User: The target is a bacterial transcriptional regulator: MLSIDETQKLWQPLATKLVIPRDEASYQYLVDWLDRLIDEVGEDEAHPLASLMDILGVLIEQYESDRVPELQD

The starting binder is a nanobody: EVQLVESGGGVVQPGRSLRLSCAASGFAFRYYALHWVRQAPGKGLEWIGNITQLGNTYYNPSLKSLVTISRDDSTNTLYLQMNSLRAEDTAIYYCARRNTVRSSLNLPELAYWGKGTLVTVSS

Modelled complex:
């Protein structure tokens, strides 16, 4: 298990980017990020970034689940 | 290159059920929401519904009781189950994908479409 100091050091560069989206801007950032990762990684499920892509998908979906289908971009 | 290929259409009697399939290739299927859209003869496009990456489904309210959308990420296949078919359900049925991973409906951004599969409901 990582120590608190190790956790902070590993988390800090991501802390402002890998967020639970609370507004359209933060949501769109995650969408753009996942789109770019797909461009680089494609269908390679063994890629080191594949787990990040899964996490981004979950965060994107969570934001979308709070909206009705009639809401358009 | 992104490909979407619908199948399962044909002539069916009113009141029967039919399941359509959409085989996907050339993209990372598991990260995208997928949509079904139909076009009846002489009519415009009618959105049927979608299924998100996590499997949540959203439907056109006028069709909600008649359709069920599902996906199988292990086979890259999207499904549309239709029940209690009526003559007005005669249409070409398309599967489609947005140009981004967003799941919301935006018809201008449905960038990739299949060729469609014809369903004819006739006695």
């Amino acid at each position: 298990m990582l120590s608190i100091d190790e956790t902070q050091k590993l988390w800090q560069p991501l802390a402002t980017k890998l967020v639970i989206p609370r507004d359209e801007a933060s949501y769109q950032y995650l969408v753009d990020w996942l789109d770019r990762l797909i461009d680089e990684v494609g269908e390679d499920e063994a890629h080191p970034l594949a787990s990040l892509m899964d996490i981004l998908g979950v965060l994107i979906e969570q934001y979308e689940s709070d909206r009705v289908p009639e809401l358009q971009d | 290159e992104v490909q979407l290929v619908e199948s399962g259409g044909g002539v069916v009697q009113p009141g029967r059920s039919l399941r359509l399939s959409c085989a996907a290739s050339g993209f990372a299927f598991r990260y995208y929401a997928l949509h079904w859209v139909r076009q009846a003869p002489g009519k415009g496009l009618e959105w049927i519904g979608n299924i998100t990456q996590l499997g949540n489904t959203y439907y056109n309210p006028s069709l909600k009781s008649l359709v069920t959308i599902s996906r199988d990420d292990s086979t890259n296949t999207l499904y549309l189950q239709m029940n209690s078919l009526r003559a007005e359900d005669t249409a070409i049925y398309y599967c489609a994908r947005r140009n981004t991973v967003r799941s919301s409906l935006n018809l201008p951004e449905l960038a990739y479409w299949g060729k469609g599969t014809l369903v004819t409901v006739s006695s």

How does it sit on the target?

Expert: Nothing here is measured in a lab: the structures are predicted, and each effect is judged from the modelled interface. Numbering is sequential along each chain and follows no antibody scheme.

The nanobody covers a largely helical, acidic surface. In CDR1, Arg30 and Tyr31 engage target Asp54. CDR2 gathers around target Gly57, Val58 and Glu61. In CDR3, Val101 and Arg102 lie against target Val31, while Ser103 hydrogen-bonds to target Glu64. Each step is compared with the parent sequence, meaning the best design so far.

User: Binder Ala28 grazes target Ile38, Gly42 and Glu43. How does Ala28 to Thr compare with the parent sequence?

Expert: It is predicted to bind about equally well, and is not kept. Thr28 rests against Gly42 and Glu43 and hydrogen-bonds to the Gly42 backbone, but these loop contacts apparently add little.

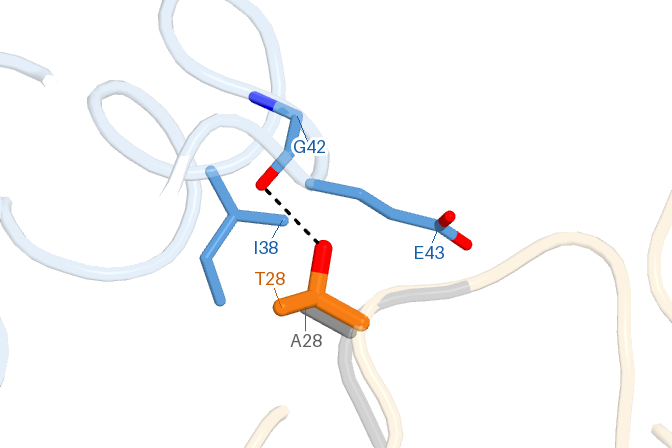
Ala28 to Thr near target Ile38, Gly42 and Glu43, with the old side chain gray, the new one orange and target residues blue. Each close-up shows one of several predicted models, with close polar atoms joined by dashes; some don't hold up in repeat predictions, and the text doesn't count them.

User: Arg30 forms a salt bridge with target Asp54, and Ser103 bonds to target Glu64. Suppose Arg30 to Tyr and Ser103 to Asn come together.

Expert: Binding would probably weaken. The variant cannot be placed reliably, so its contacts are unknown. Losing the charge pair may matter, but neither swap is isolated.

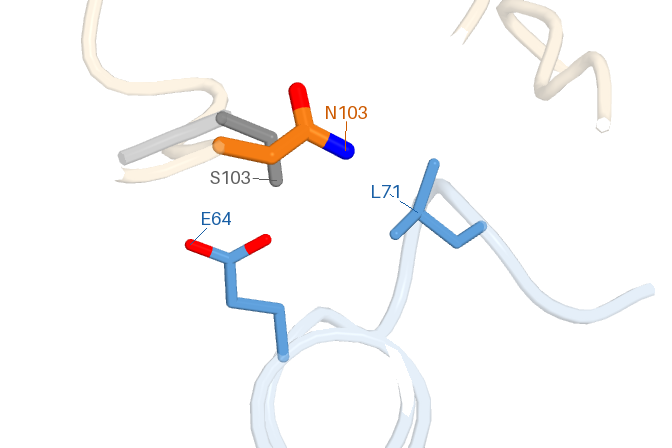
Ser103 to Asn, with target Glu64 and Leu71.

User: Tyr31 lies against target Leu34, Ile38 and Met53 and hydrogen-bonds to Asp54. Is binding preserved with Tyr31 to Asp?

Expert: No, predicted binding is reduced, and the pose is uncertain. Plausibly, a short acid cannot cover the hydrophobic patch and is repelled by Asp54.

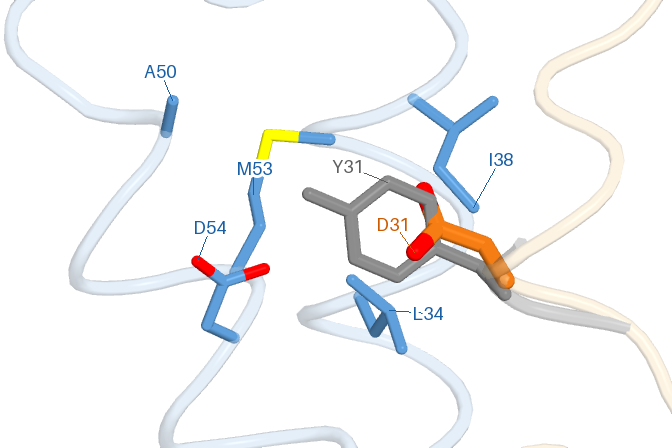
Tyr31 to Asp, laid onto the earlier pose, with target Leu34, Ile38, Met53 and Asp54.

User: Gln53 sits against target Gly57. How does Gln53 to Met bind?

Expert: More tightly than the parent sequence, the prediction says, so the swap carries forward. Methionine touches the same glycine. Since glycine leaves the helix surface open, a long nonpolar side chain may cover it better than an amide.

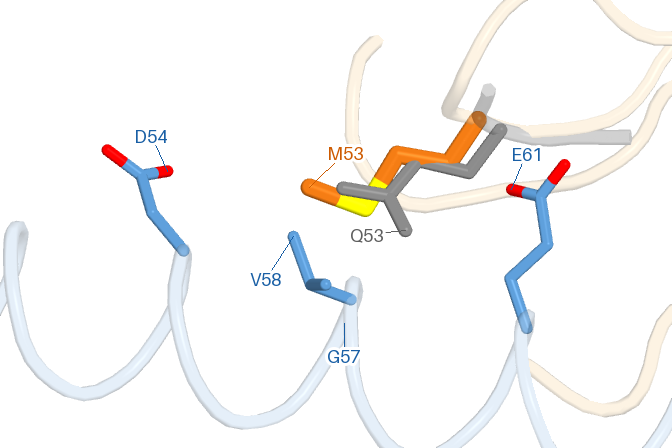
Gln53 to Met, with target Asp54, Gly57, Val58 and Glu61.

User: Arg102 pairs with target Glu24 and Asp73, lies along Tyr27 and Val31, and hydrogen-bonds to Gln28. What would Arg102 to Phe do?

Expert: It would be expected to weaken binding. The ring only brushes target Tyr27, Ile60 and Glu64, and binder Val101 loses target Val31 and Asp35. New contacts elsewhere apparently cannot replace arginine's polar network.

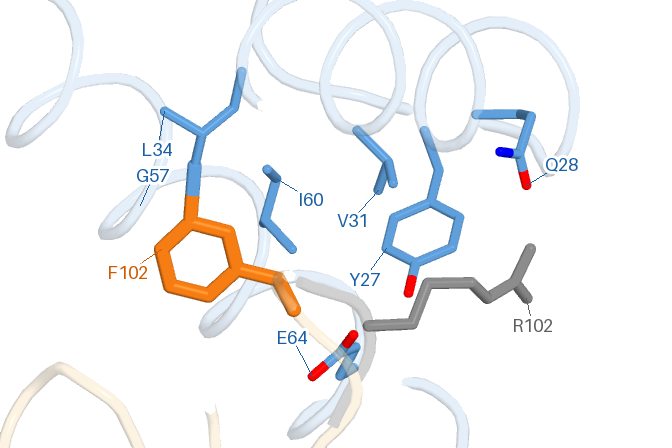
Arg102 to Phe, with target Tyr27, Gln28, Val31, Ile60 and Glu64.

User: Leu105 touches target Leu71, while Pro108 has no lasting partner. Does binding survive Leu105 to Ile with Pro108 to Glu?

Expert: It is preserved and improved in the model, and both swaps join the parent sequence. Ile105 merely skims target Glu70 and Glu108 holds nothing on the target, so the contacts explain neither the gain nor which swap supplies it.

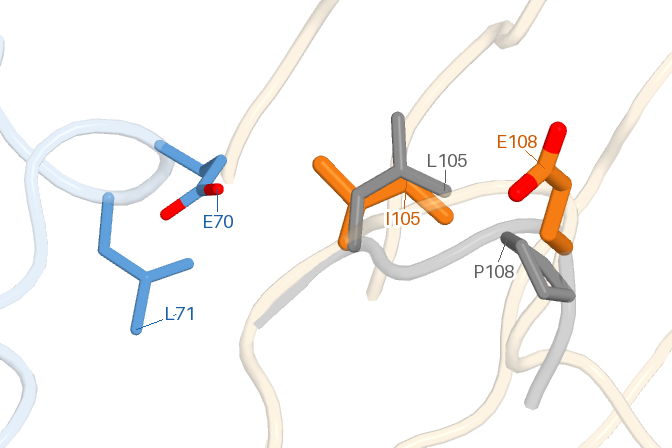
Leu105 to Ile and Pro108 to Glu, with target Glu70 and Leu71.

User: Arg102 now holds target Glu24, Tyr27, Gln28 and Val31. Describe how Arg102 to Asn binds.

Expert: Far more weakly than the parent sequence, by prediction. Asparagine scarcely reaches target Tyr27, Val31 and Glu64, and likely lacks both the length and the charge this site favors.

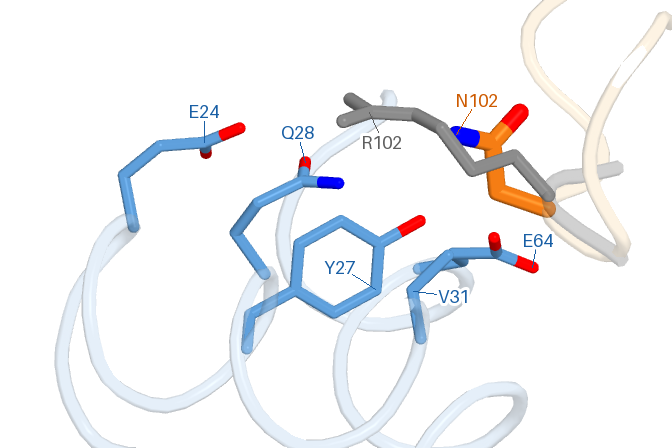
Arg102 to Asn, with target Glu24, Tyr27, Gln28 and Val31.

User: Tyr58 touches target Leu71. Val101 meets target Val31 and Leu34, and its backbone bonds to Asp35. Suppose Tyr58 to Leu and Val101 to His are introduced.

Expert: Predicted binding falls sharply. Leu58 loses steady contact. His101 bonds to the Val31 backbone and spreads to target Ile38, but the Asp35 bond goes, as does binder Arg102's bond to target Gln28. Histidine may be too bulky, though either swap could be responsible.

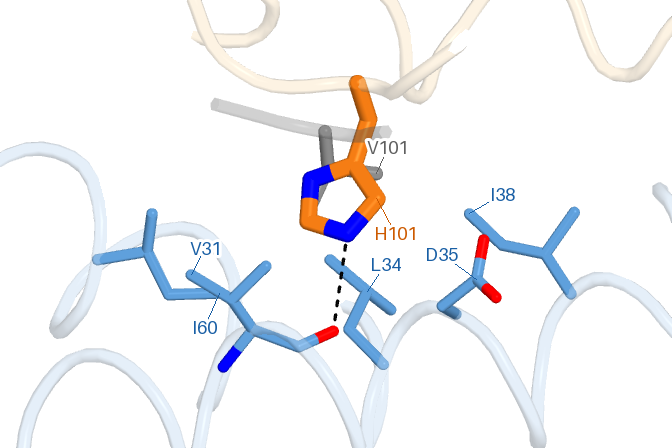
Val101 to His, with target Val31, Leu34, Asp35 and Ile38.

User: Thr52 hydrogen-bonds to target Glu61, and Ser104 touches target Val68. Is binding preserved with Thr52 to Ile and Ser104 to Thr?

Expert: No, it is computed to drop. Ile52 still touches Glu61 without bonding, while Thr104 meets target Glu64 and Val68. The missing hydroxyl at 52 is a plausible cause, although the pairing leaves that open.

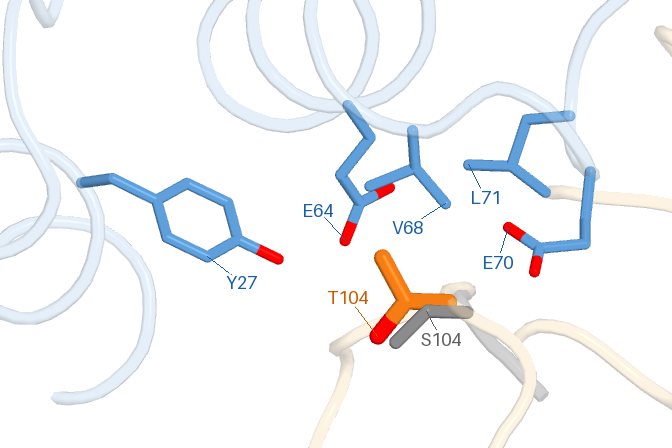
Ser104 to Thr, with target Glu64 and Val68.

User: Given that Glu61 bond, how does Thr52 to Tyr alone compare?

Expert: It is predicted to bind far more weakly. The ring lies on target Glu61 and Glu64 without the bond, and binder Ser103 loses its side-chain bond to Glu64. The site seems to need a hydroxyl on a short side chain.

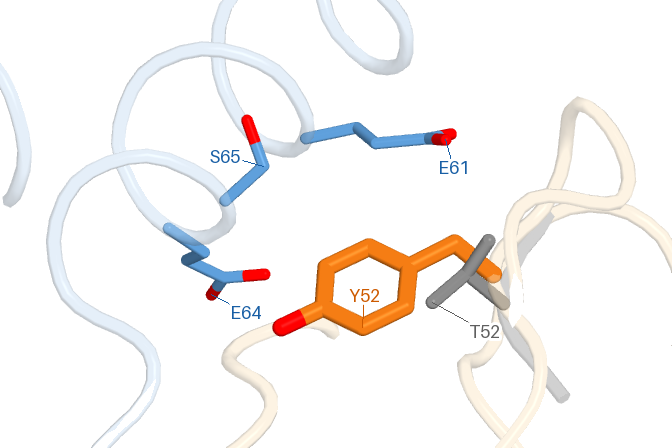
Thr52 to Tyr, with target Glu61, Glu64 and Ser65.

User: Ile105 only skims target Glu70. What would happen with Ile105 to Pro?

Expert: Probably little change in predicted binding, so isoleucine stays. Proline fits more closely against Glu70, a contact that appears to count for little.

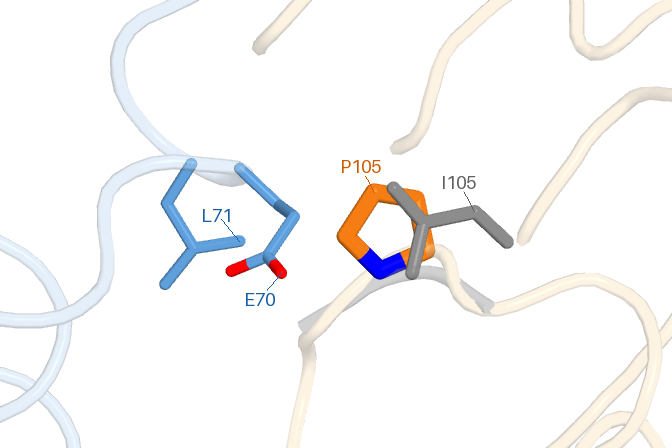
Ile105 to Pro, with target Glu70 and Leu71.

User: Binder Met53 covers target Gly57. Does binding hold with Met53 to Ser?

Expert: No, it is greatly reduced in the model. Serine leaves Gly57 and just grazes target Glu61, although binder Arg30 and Asn56 gain contacts. Together with the glutamine comparison, this suggests that both reach and nonpolar character matter.

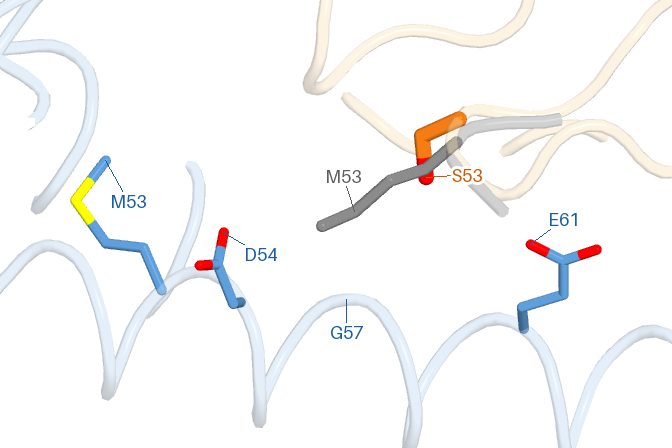
Binder Met53 to Ser, with target Met53, Asp54, Gly57 and Glu61.

User: Arg102 bridges to target Glu24, and Ser104 rests on target Val68. Describe Arg102 to Lys with Ser104 to Gly.

Expert: It is expected to bind much as the parent sequence does, and is not adopted. Lysine keeps target Tyr27, Val31 and the Gln28 bond but loses the salt bridge, while Gly104 has no steady contact. A long, positive hydrogen-bond donor may be enough at 102.

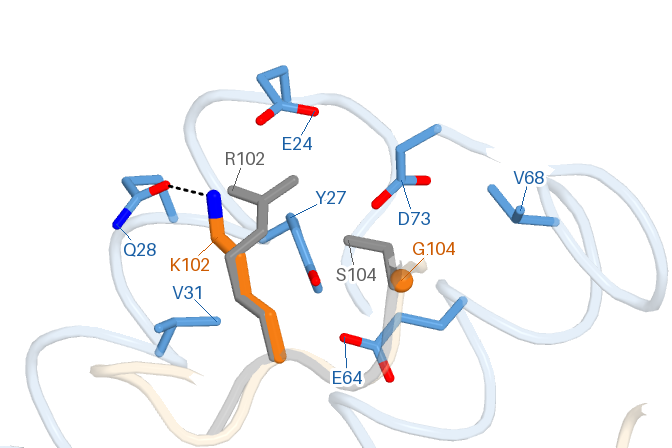
Arg102 to Lys and Ser104 to Gly, with target Glu24, Tyr27, Gln28, Val31 and Val68.

User: Val101 contacts target Val31, Leu34 and Asp35. Suppose the swap is Val101 to Thr.

Expert: The model expects weaker binding. Only the Leu34 contact remains. Threonine has nearly valine's shape, so its polarity probably suits this hydrophobic spot poorly.

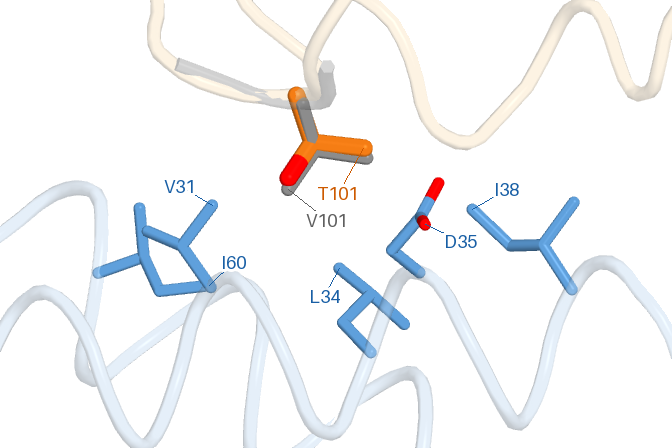
Val101 to Thr, with target Val31, Leu34 and Asp35.

User: Arg102 combines packing with bonds to target Glu24 and Gln28. Is binding preserved with Arg102 to Leu?

Expert: No, the predicted loss is large. Leucine retains target Tyr27 and Val31 but neither polar partner, and binder Val101 loses target Val31 and Asp35. Hydrophobic contact alone seems insufficient.

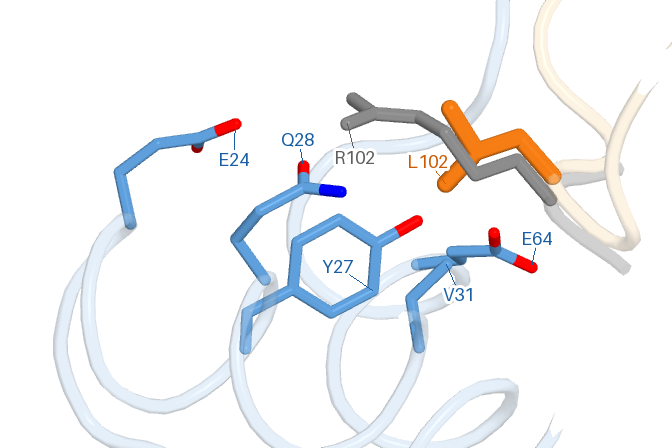
Arg102 to Leu, with target Glu24, Tyr27, Gln28 and Val31.

User: Leu54 lies on target Val58 and Glu61, with a backbone bond to the latter. How does Leu54 to Tyr compare?

Expert: It binds more weakly in the prediction. Tyrosine keeps those contacts, adds target Gly57 and bonds to the backbone of target Asp54, so the contacts do not explain the decline.

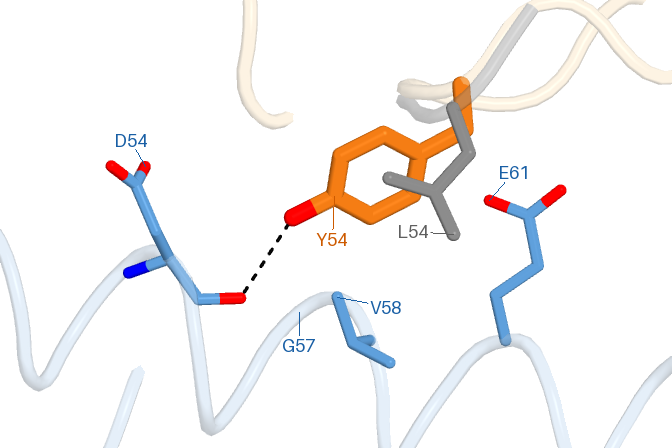
Leu54 to Tyr, with target Asp54, Gly57, Val58 and Glu61.

User: Ser103 bonds to target Glu64 through both backbone and side chain. What would Ser103 to Leu do?

Expert: Binding is predicted to improve, and the swap carries forward. Leucine keeps the backbone bond and lies against Glu64. Binder Tyr31 gains contact with target Leu34 and binder Thr100 bonds to target Asp35, while Arg30 loses a salt bridge to target Glu45. Packing along glutamate's carbon chain, perhaps with a small reseating, may outweigh the lost hydroxyl.

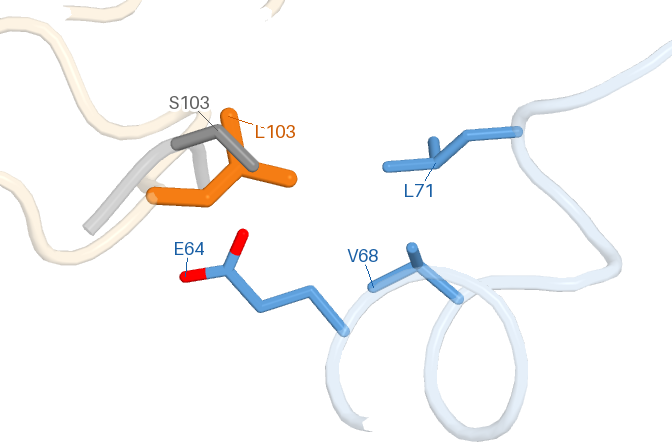
Ser103 to Leu, with target Glu64, Val68 and Leu71.

User: Tyr31 covers target Leu34, Ile38 and Met53 and bonds to Asp54. Is binding preserved with Tyr31 to Phe?

Expert: Yes, predicted binding is essentially unchanged, and tyrosine stays. Phenylalanine covers the same patch without the bond, suggesting that the ring matters most, though binder Arg30 also regains target Glu45.

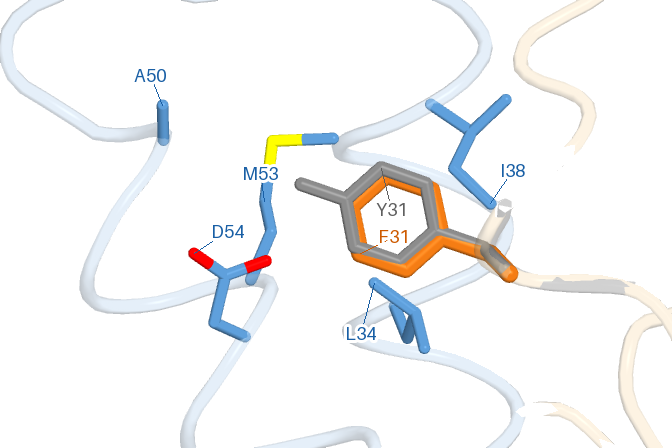
Tyr31 to Phe, with target Leu34, Ile38, Met53 and Asp54.

User: Val101 sits on target Val31 and Leu34 and bonds to Asp35. How does Val101 to Leu bind?

Expert: Far more weakly than the parent sequence, as modelled. Leucine meets target Leu34, Asp35 and Ile38 but loses Val31 and the backbone bond. Binder Tyr31 and Tyr32 lose helix contacts as CDR1 gains others at target Glu43, so the extra bulk may displace that loop.

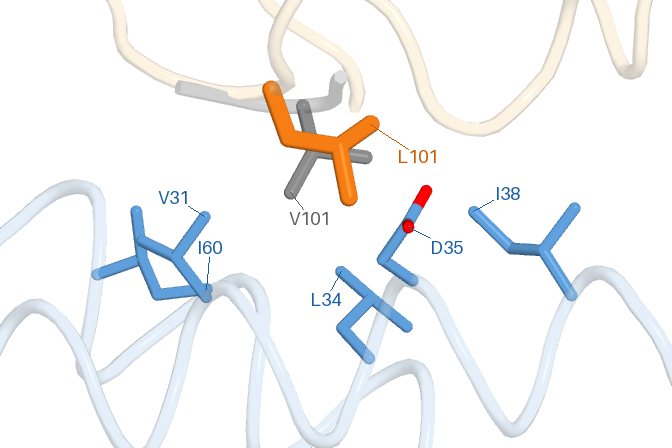
Val101 to Leu, with target Val31, Leu34, Asp35 and Ile38.

User: Which design ranks highest overall?

Expert: The one carrying Gln53 to Met, Ser103 to Leu, Leu105 to Ile and Pro108 to Glu. It has a confidently modelled interface and is predicted to bind far better than the start.

Its sequence is: EVQLVESGGGVVQPGRSLRLSCAASGFAFRYYALHWVRQAPGKGLEWIGNITMLGNTYYNPSLKSLVTISRDDSTNTLYLQMNSLRAEDTAIYYCARRNTVRLSINLEELAYWGKGTLVTVSS

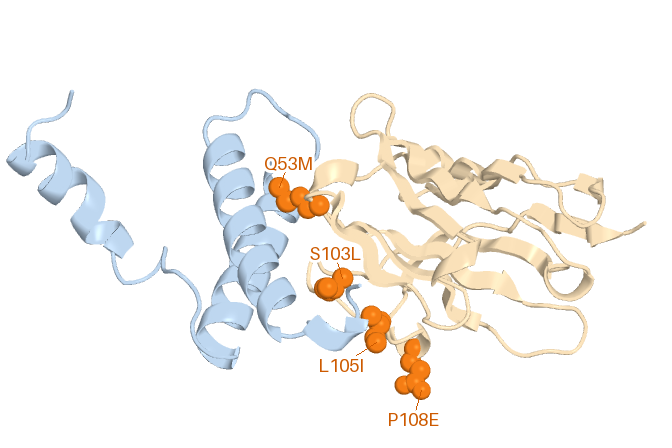
The whole final complex, with the target pale blue, the binder pale orange and side chains that differ from the start as orange spheres.

User: What does this target want from a binder?

Expert: The predictions favor closely sized nonpolar side chains on the helices, with polar partners for the surrounding acids. In CDR3, that means compact valine at 101 against target Val31 and Leu34, a long positive residue at 102 reaching target Gln28, and leucine at 103 along target Glu64. In CDR2, they favor threonine at 52 bonding to target Glu61, methionine at 53 over target Gly57, and leucine at 54 on target Val58. In CDR1, they favor an aromatic ring at 31 and, less certainly, arginine at 30 beside target Asp54. Binder positions 28 and 105 appear more tolerant.

They argue against larger or polar residues at 101, uncharged ones at 102, an acid at 31, a short polar one at 53, and tyrosine at 52 or 54, even where the swap adds contacts.